Our target is an HxlR-family transcriptional regulator from Streptomyces: MLLAHGQAAVHRQDLETLDLVGDKWSMLVIGALAVGDARCSDLDTTIPAISRRMLTLTLKRLQRSGLVDRTAYAEVPPRVEYSLTGLGASLLSAIEPLAAWSAEQRTEIRRHQDAYDMSATRST

Our starting design is a 92-residue minibinder: SDDDDELYEQVADKYEKRVEKMKNPEKKARAQEQIKTFREVIAEAKEARRRRGRRAREEEESELLLLALLELMIFLAPIIRDDDADDDDDDD

Computed backbone of the complex, before any changes:
Amino acid sequence: MLLAHGQAAVHRQDLETLDLVGDKWSMLVIGALAVGDARCSDLDTTIPAISRRMLTLTLKRLQRSGLVDRTAYAEVPPRVEYSLTGLGASLLSAIEPLAAWSAEQRTEIRRHQDAYDMSATRST
Amino acid sequence: SDDDDELYEQVADKYEKRVEKMKNPEKKARAQEQIKTFREVIAEAKEARRRRGRRAREEEESELLLLALLELMIFLAPIIRDDDADDDDDDD
Repeated sequence: MLLAHGQAAVHRQDLETLDLVGDKWSMLVIGALAVGDARCSDLDTTIPAISRRMLTLTLKRLQRSGLVDRTAYAEVPPRVEYSLTGLGASLLSAIEPLAAWSAEQRTEIRRHQDAYDMSATRST
Repeated sequence: SDDDDELYEQVADKYEKRVEKMKNPEKKARAQEQIKTFREVIAEAKEARRRRGRRAREEEESELLLLALLELMIFLAPIIRDDDADDDDDDD
């Protein structure tokens, strides 16, 4: 069985990192916080179509991984702000070369995909 | 999918409104050009999915759109944040 003790834990953490980068809601929250600190209500307004439930779950996930900080200020009513951590910013820096490469090569990649799809569909 | 295309168009709309408030005209123009490029990528993905109609192709276009979104966010965030700080306007 592939899910032996320590190996299973390591593979799950690798998959969680990939899932995070591939999750549009997580990346949209990180992107909004990369612009500046924000309250939950600001994020709800800035990120189109995100439900309050999805936003809350996303923020908890990002906080759990150390990518986002939550700070509660003692005010009336209390004010809570979220901010991108150094770890969160480093994730964006780690992704930047891939995103740039993808942007530069997008047309060529599509051209190859089209050619492959044409040869795979041998019909009249 | 159609839902993701609409989402990303709305993301572009939100960034455009935010960028319109920027003070530095050169940074603003650069940001606006990046948003325009992103919208063109969305349009290309829509056309690619429409022509092919395959599930595997749809997933591939969604992945490329996410990477395009990441590039947009990485480019825009520091430009907008720097403009908001107002300390780059020091004329004193």

Let's get our bearings. The binder's third helix lies across a largely nonpolar target surface that includes Met27, Leu28, Gly31, Val35 and Ile95. Its first helix reaches the target's Lys24 and Pro48, while its second faces the charged Arg106, Arg110 and Asp114. Every structure and binding outcome here is a computational prediction, and none is measured. Each variant is built on the best design so far, which we'll call the parent sequence.

## Binder positions 8 and 70

We begin with aspartate in place of Tyr8, which grazes target Lys24, and lysine in place of Leu70, which rests against target Met27 and Ile95. With both in place, the binder is predicted to underperform the parent sequence badly. No reliable bound arrangement emerges. Burying a lysine's charge could be costly, but we can't separate the two substitutions.

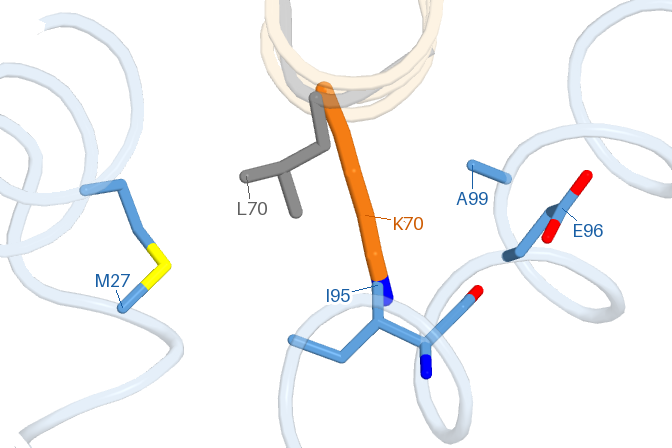
Lysine in place of Leu70, overlaid on the parent's pose near target Met27 and Ile95, with the old side chain gray, the new one orange and target residues blue. Dashes in these pictures mark polar contacts in a single prediction; the text follows the consensus of the predictions, so the two can differ.

## Binder position 71

Next comes arginine in place of Glu71, a third-helix residue that skims target Ala99, Ala100 and Ala103. This substitution hurts predicted binding severely. The arginine settles against Ala99 and Ala103, while binder Val11 loses target Pro48. Those contacts don't explain so large a drop.

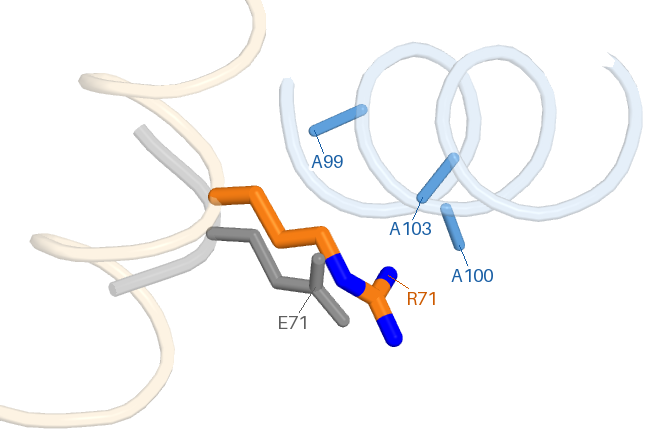
Arginine in place of Glu71, beside target Ala99, Ala100 and Ala103.

## Binder positions 41 and 61

Now take glutamine in place of Val41, which leans on target Arg106, and arginine in place of Glu61, which forms a salt bridge with target Arg110. The modelled association seems to deteriorate sharply. Glutamine still meets Arg106, but the new arginine finds no steady partner. Charge repulsion is a plausible cause, though glutamine may contribute.

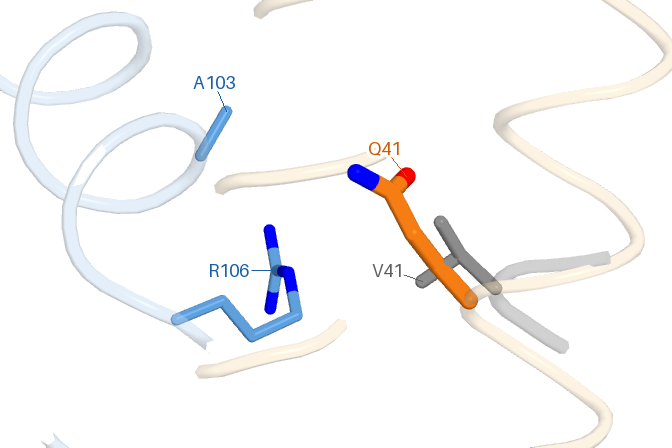
Glutamine in place of Val41, beside target Ala103 and Arg106.

## Binder positions 10 and 66

This variant has isoleucine in place of Gln10, which touches target Pro48, and tyrosine in place of Leu66, which touches target Gly22 and Lys24. Judged against the parent sequence, its predicted hold is far looser. The binder can't be placed with confidence. The ring may crowd the interface, but either substitution could be responsible.

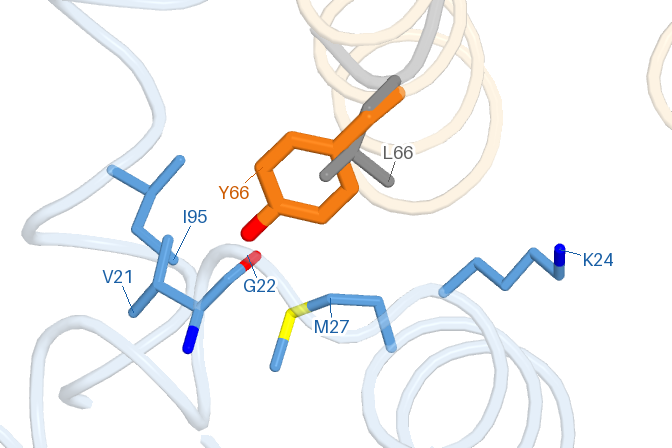
Tyrosine in place of Leu66, overlaid on the parent's pose near target Gly22, Lys24 and Met27.

## Binder positions 8 and 77

Here we have lysine in place of Tyr8, near target Lys24, and leucine in place of Ala77, which nestles against target Ala34 and Val35. The variant is predicted to engage the target much less strongly than the parent sequence, and has no dependable pose. Repulsion between lysines, crowding by leucine or loss of the tyrosine could each matter.

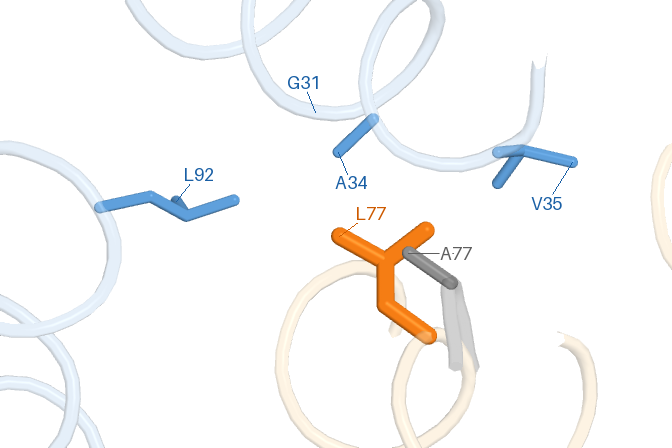
Leucine in place of Ala77, beside target Gly31, Ala34, Val35 and Leu92.

## Binder position 64

Consider tyrosine in place of Leu64, which brushes target Ser102 and Arg110 from the third helix. In silico, this should lower affinity. Yet the tyrosine hydrogen-bonds to target Arg106 and lies against both arginines, and binder Glu71 gains target Ala99. The added contacts leave the loss unexplained.

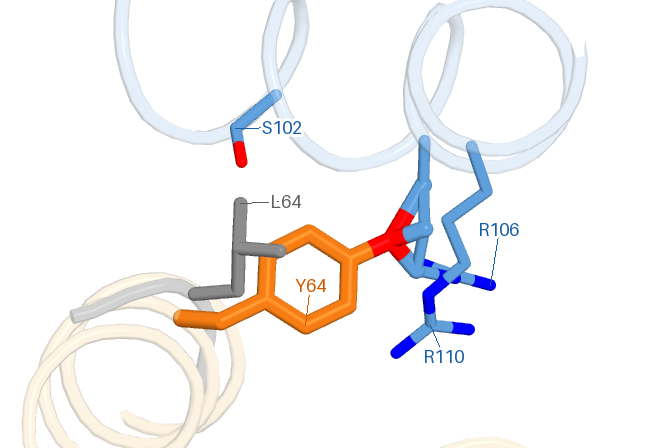
Tyrosine in place of Leu64, beside target Ser102, Arg106 and Arg110.

## Binder position 10

On the first helix, we try tyrosine in place of Gln10, the neighbor of target Pro48. With it, the binder is predicted to fall far short of the parent sequence. The pose shifts: the ring meets target Ala32, Leu43 and Thr46, while binder Leu7 and Val11 leave Pro48. The ring probably finds room at the expense of the helix's original fit.

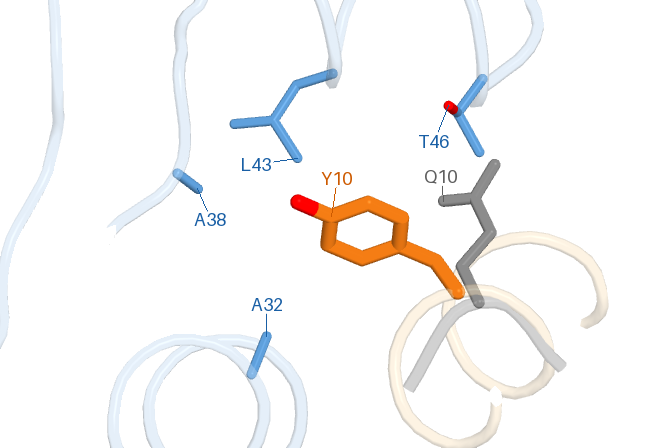
Tyrosine in place of Gln10 near target Ala32, Leu43 and Thr46, with the parent overlaid on the new pose.

## Binder position 41

What about alanine in place of Val41, the second-helix residue against target Arg106? This hurts computed binding. Alanine makes no lasting contact, presumably because it is too short to reach the nonpolar stretch of the arginine's side chain.

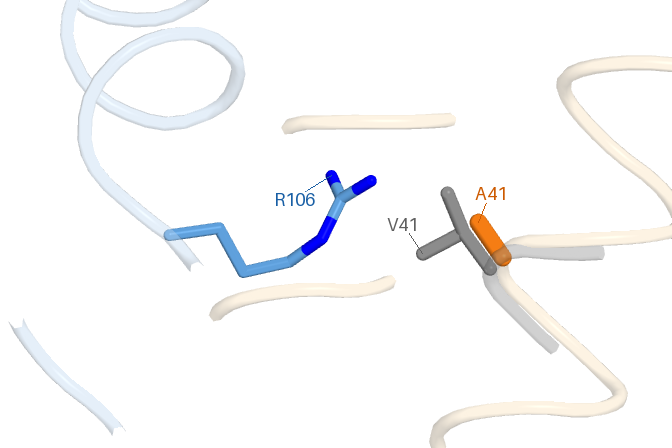
Alanine in place of Val41, with target Arg106.

## Binder position 7

Next is tyrosine in place of Leu7, which sits against target Lys24, Trp25 and Pro48. The modelled association seems to deteriorate. Tyrosine keeps only Pro48, the pose moves, and binder Asp4 loses its salt bridge to Lys24. A broad, flat ring may fit this spot less well than a branched leucine.

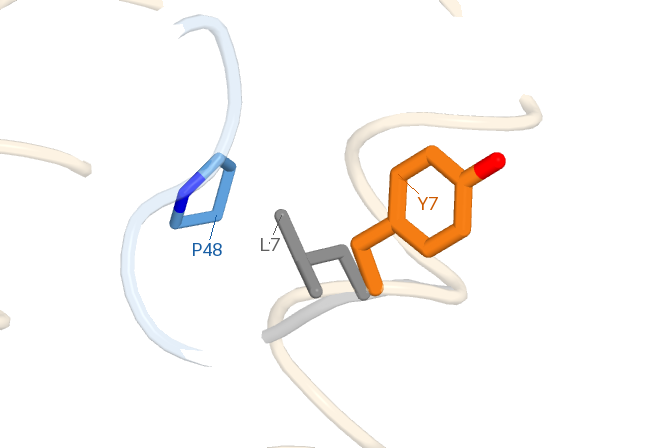
Tyrosine in place of Leu7 near target Pro48, with the parent overlaid on the new pose.

## Binder position 67

Back on the third helix, we have valine in place of Leu67, which contacts target Leu98 and Ser102. Judged against the parent sequence, the predicted hold is much looser. Valine has no steady partner, and the binder shifts, rearranging its first-helix contacts. Leucine's reach seems to matter, and valine is also less comfortable in a helix.

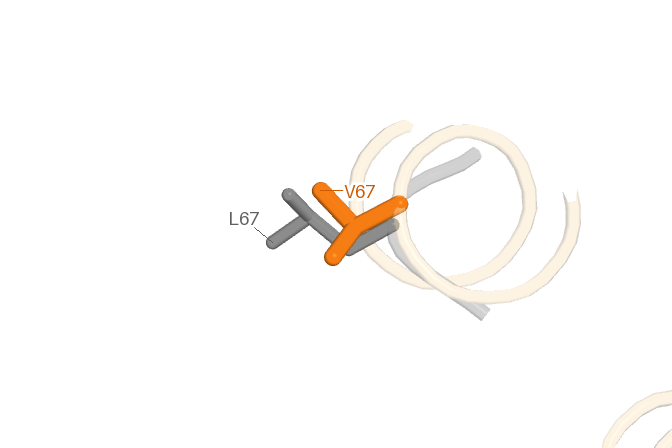
Valine in place of Leu67, with the parent overlaid on the new pose and no target residue near enough to draw.

## Binder positions 57 and 73

This variant has isoleucine in place of Arg57, a loop residue salt-bridged to target Asp114 and Asp117, and glutamate in place of Met73, which covers target Met27, Leu28 and Gly31. It is predicted to engage the target less strongly than the parent sequence. Isoleucine only grazes Asp117, and glutamate keeps just Gly31. Lost salt bridges and a charge on a greasy surface are both plausible costs.

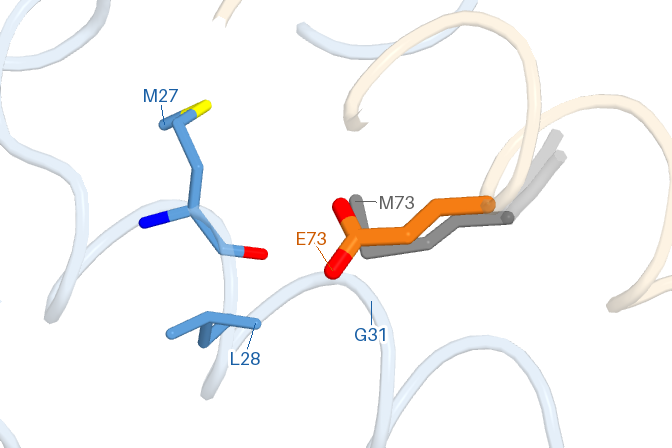
Glutamate in place of Met73, beside target Met27, Leu28 and Gly31.

## Binder position 69

Now consider tyrosine in place of Leu69, which rests on target Leu28 from the third helix. In silico, this should raise affinity. The tyrosine lies over target Leu28 and Gly31 and hydrogen-bonds to the backbone of Leu28 and Ala32. Glycine has no side chain, which probably leaves room for the ring and lets its hydroxyl reach the backbone.

The first helix adjusts too. Binder Tyr8 gains target Leu28, and binder Tyr15 gains target Val35 and Thr46, while binder Leu7 loses its earlier partners. This variant becomes the parent sequence.

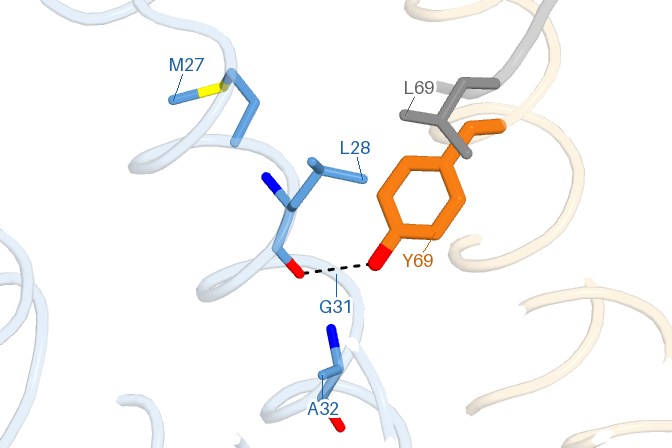
Tyrosine in place of Leu69, beside target Met27, Leu28, Gly31 and Ala32.

## Binder positions 11 and 64

We next put isoleucine in place of Val11, which skims target Thr46, and tyrosine in place of Leu64, which skims target Ser102, Arg106 and Arg110. With both in place, the binder is predicted to outperform the parent sequence, and both are carried forward.

Isoleucine lightly touches target Leu28 and Thr46, and tyrosine rests on Arg106. On the second helix, binder Ala48 meets target Arg110, and binder Arg51 pairs with target Asp114. Remember that Tyr64 alone lowers predicted affinity in the starting design. The difference could come from Ile11, from the Tyr69 background, or from their combination.

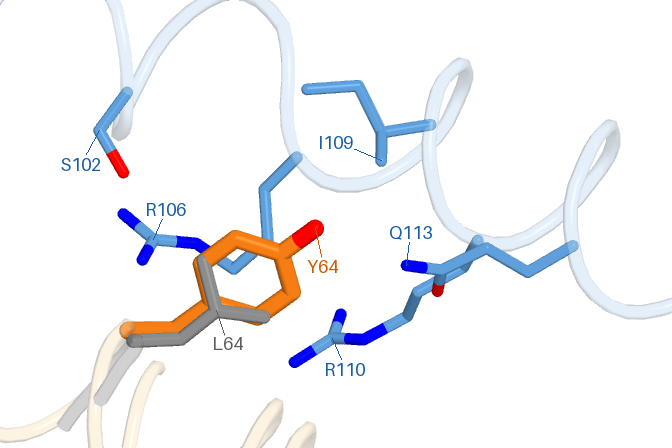
Tyrosine in place of Leu64, beside target Ser102, Arg106, Ile109 and Arg110.

## Binder positions 60 and 64

Here we have serine in place of Glu60, which grazes target Gln113, and asparagine in place of Tyr64, which lies on target Arg106. The pair hurts predicted binding severely. Neither new residue holds a contact, and the recent gains at binder Ala48 and Arg51 disappear. The shorter side chains may leave this end unsupported, though we can't apportion the loss.

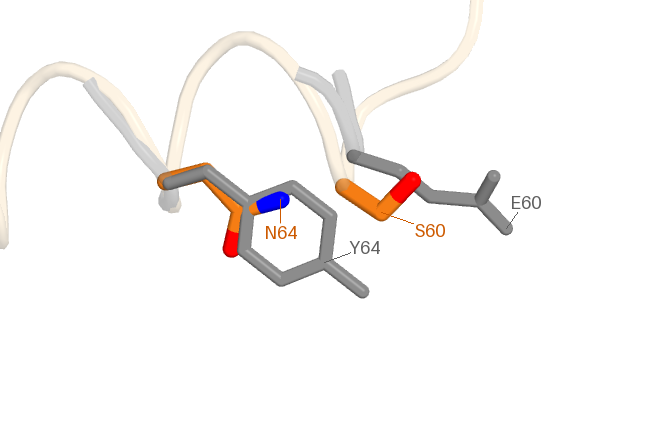
Asparagine in place of Tyr64 and serine in place of Glu60, with the parent overlaid on the new pose and no target residue near enough to draw.

## Binder position 71

Next comes tryptophan in place of Glu71, which now sits against target Ala99. The modelled association seems to deteriorate drastically, with no trustworthy pose. Since arginine also fares badly here, the target's alanine-rich face may leave little room for large side chains.

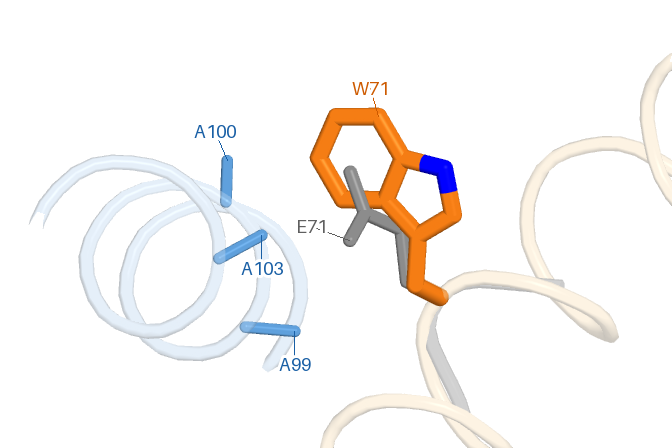
Tryptophan in place of Glu71, overlaid on the parent's pose near target Ala99, Ala100 and Ala103.

## Binder position 67

Take glutamine in place of Leu67, which also touches target Ala99 at this stage. Judged against the parent sequence, the predicted hold is looser. Glutamine keeps that contact, but binder Ala48 and Arg51 lose their partners. Together with the valine result, this suggests a preference for both reach and nonpolar character.

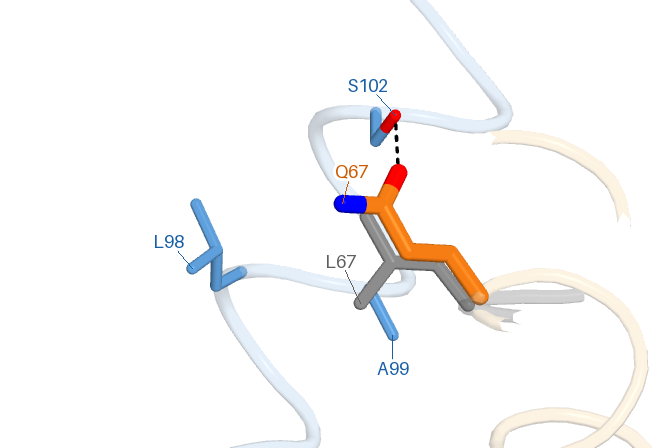
Glutamine in place of Leu67, beside target Leu98, Ala99 and Ser102.

## Binder position 68

One residue along, we try tryptophan in place of Ala68, which has no regular contact with the target. This variant is predicted to engage less strongly than the parent sequence. The ring reaches target Ala103 and new polar contacts form elsewhere, but binder Ala48 and Arg51 again lose their partners. The bulk may nudge the second helix away.

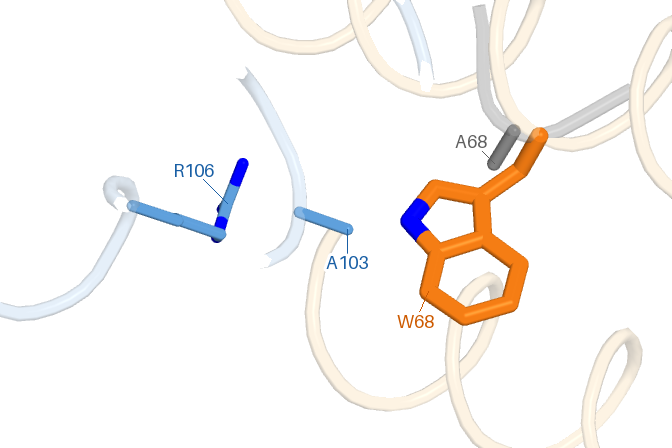
Tryptophan in place of Ala68, beside target Ala103 and Arg106.

## Binder position 60

Now we have histidine in place of Glu60, in glancing contact with target Gln113. In silico, this should leave affinity about the same, so the parent sequence stays. Histidine touches Gln113 just as lightly, and binder Leu67 regains target Leu98. Position 60 probably contributes little with either side chain.

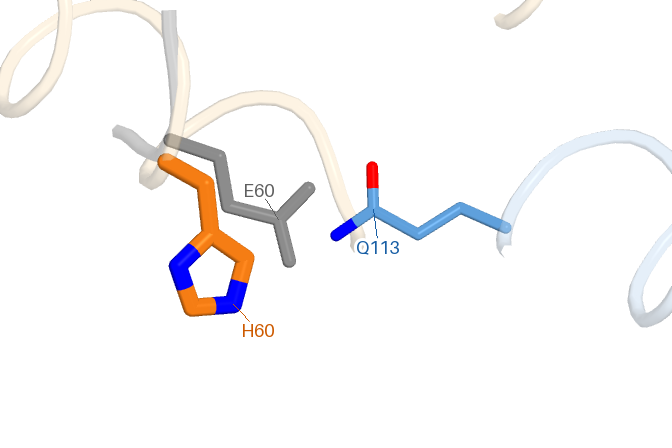
Histidine in place of Glu60, beside target Gln113.

## Binder position 57

In the loop, consider lysine in place of Arg57, which by now only brushes target Asp114. With it, the binder is predicted to roughly match the parent sequence, which we keep. Lysine makes no steady contact, but it preserves the charge, and there is probably little interaction to lose.

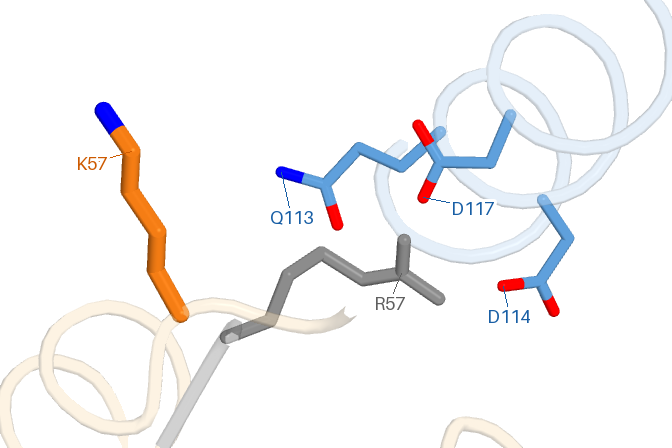
Lysine in place of Arg57, with target Gln113, Asp114 and Asp117.

## The design and its target

The best design has isoleucine in place of Val11 and tyrosine in place of both Leu64 and Leu69. It is predicted to bind better than the starting design, and its interface is modelled with confidence.

Here is its sequence: SDDDDELYEQIADKYEKRVEKMKNPEKKARAQEQIKTFREVIAEAKEARRRRGRRAREEEESEYLLLAYLELMIFLAPIIRDDDADDDDDDD

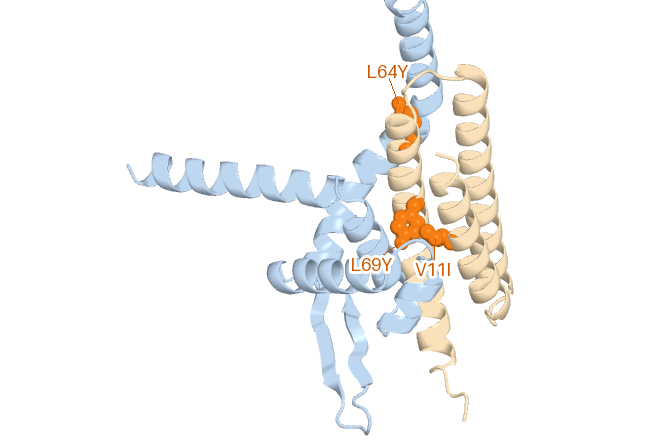
The whole final complex, with the target pale blue, the binder pale orange and the side chains that differ from the start as orange spheres.

So what does this target want? The predictions favor a largely nonpolar third helix, with binder Leu66, Leu70, Met73, Ile74, Ala77 and Ile80 covering the surface around target Met27, Leu28, Gly31, Val35 and Leu92. The clearest single gain is tyrosine at binder position 69, which combines packing with hydrogen bonds to the target's backbone. At position 67, leucine is favored over a shorter or more polar residue.

Toward the edge, the predictions favor side chains that reach target Arg106: valine at binder position 41 and, in the company of Ile11 and Tyr69, tyrosine at 64. Complementary charges frame the modelled interface, with binder Asp4 facing target Lys24, Glu61 facing Arg110, Arg51 and Arg52 facing Asp114, and Arg81 facing Asp37. Binder positions 57 and 60 tolerate lysine and histidine, respectively.

The predictions disfavor large side chains at binder positions 68 and 71, and tyrosine at 7 or 10. Less certainly, because those substitutions come in pairs, they disfavor charges at 8, 70 and 73, reversed charge at 61, and extra bulk at 66 and 77. Throughout, a new contact has to be weighed against what it displaces elsewhere.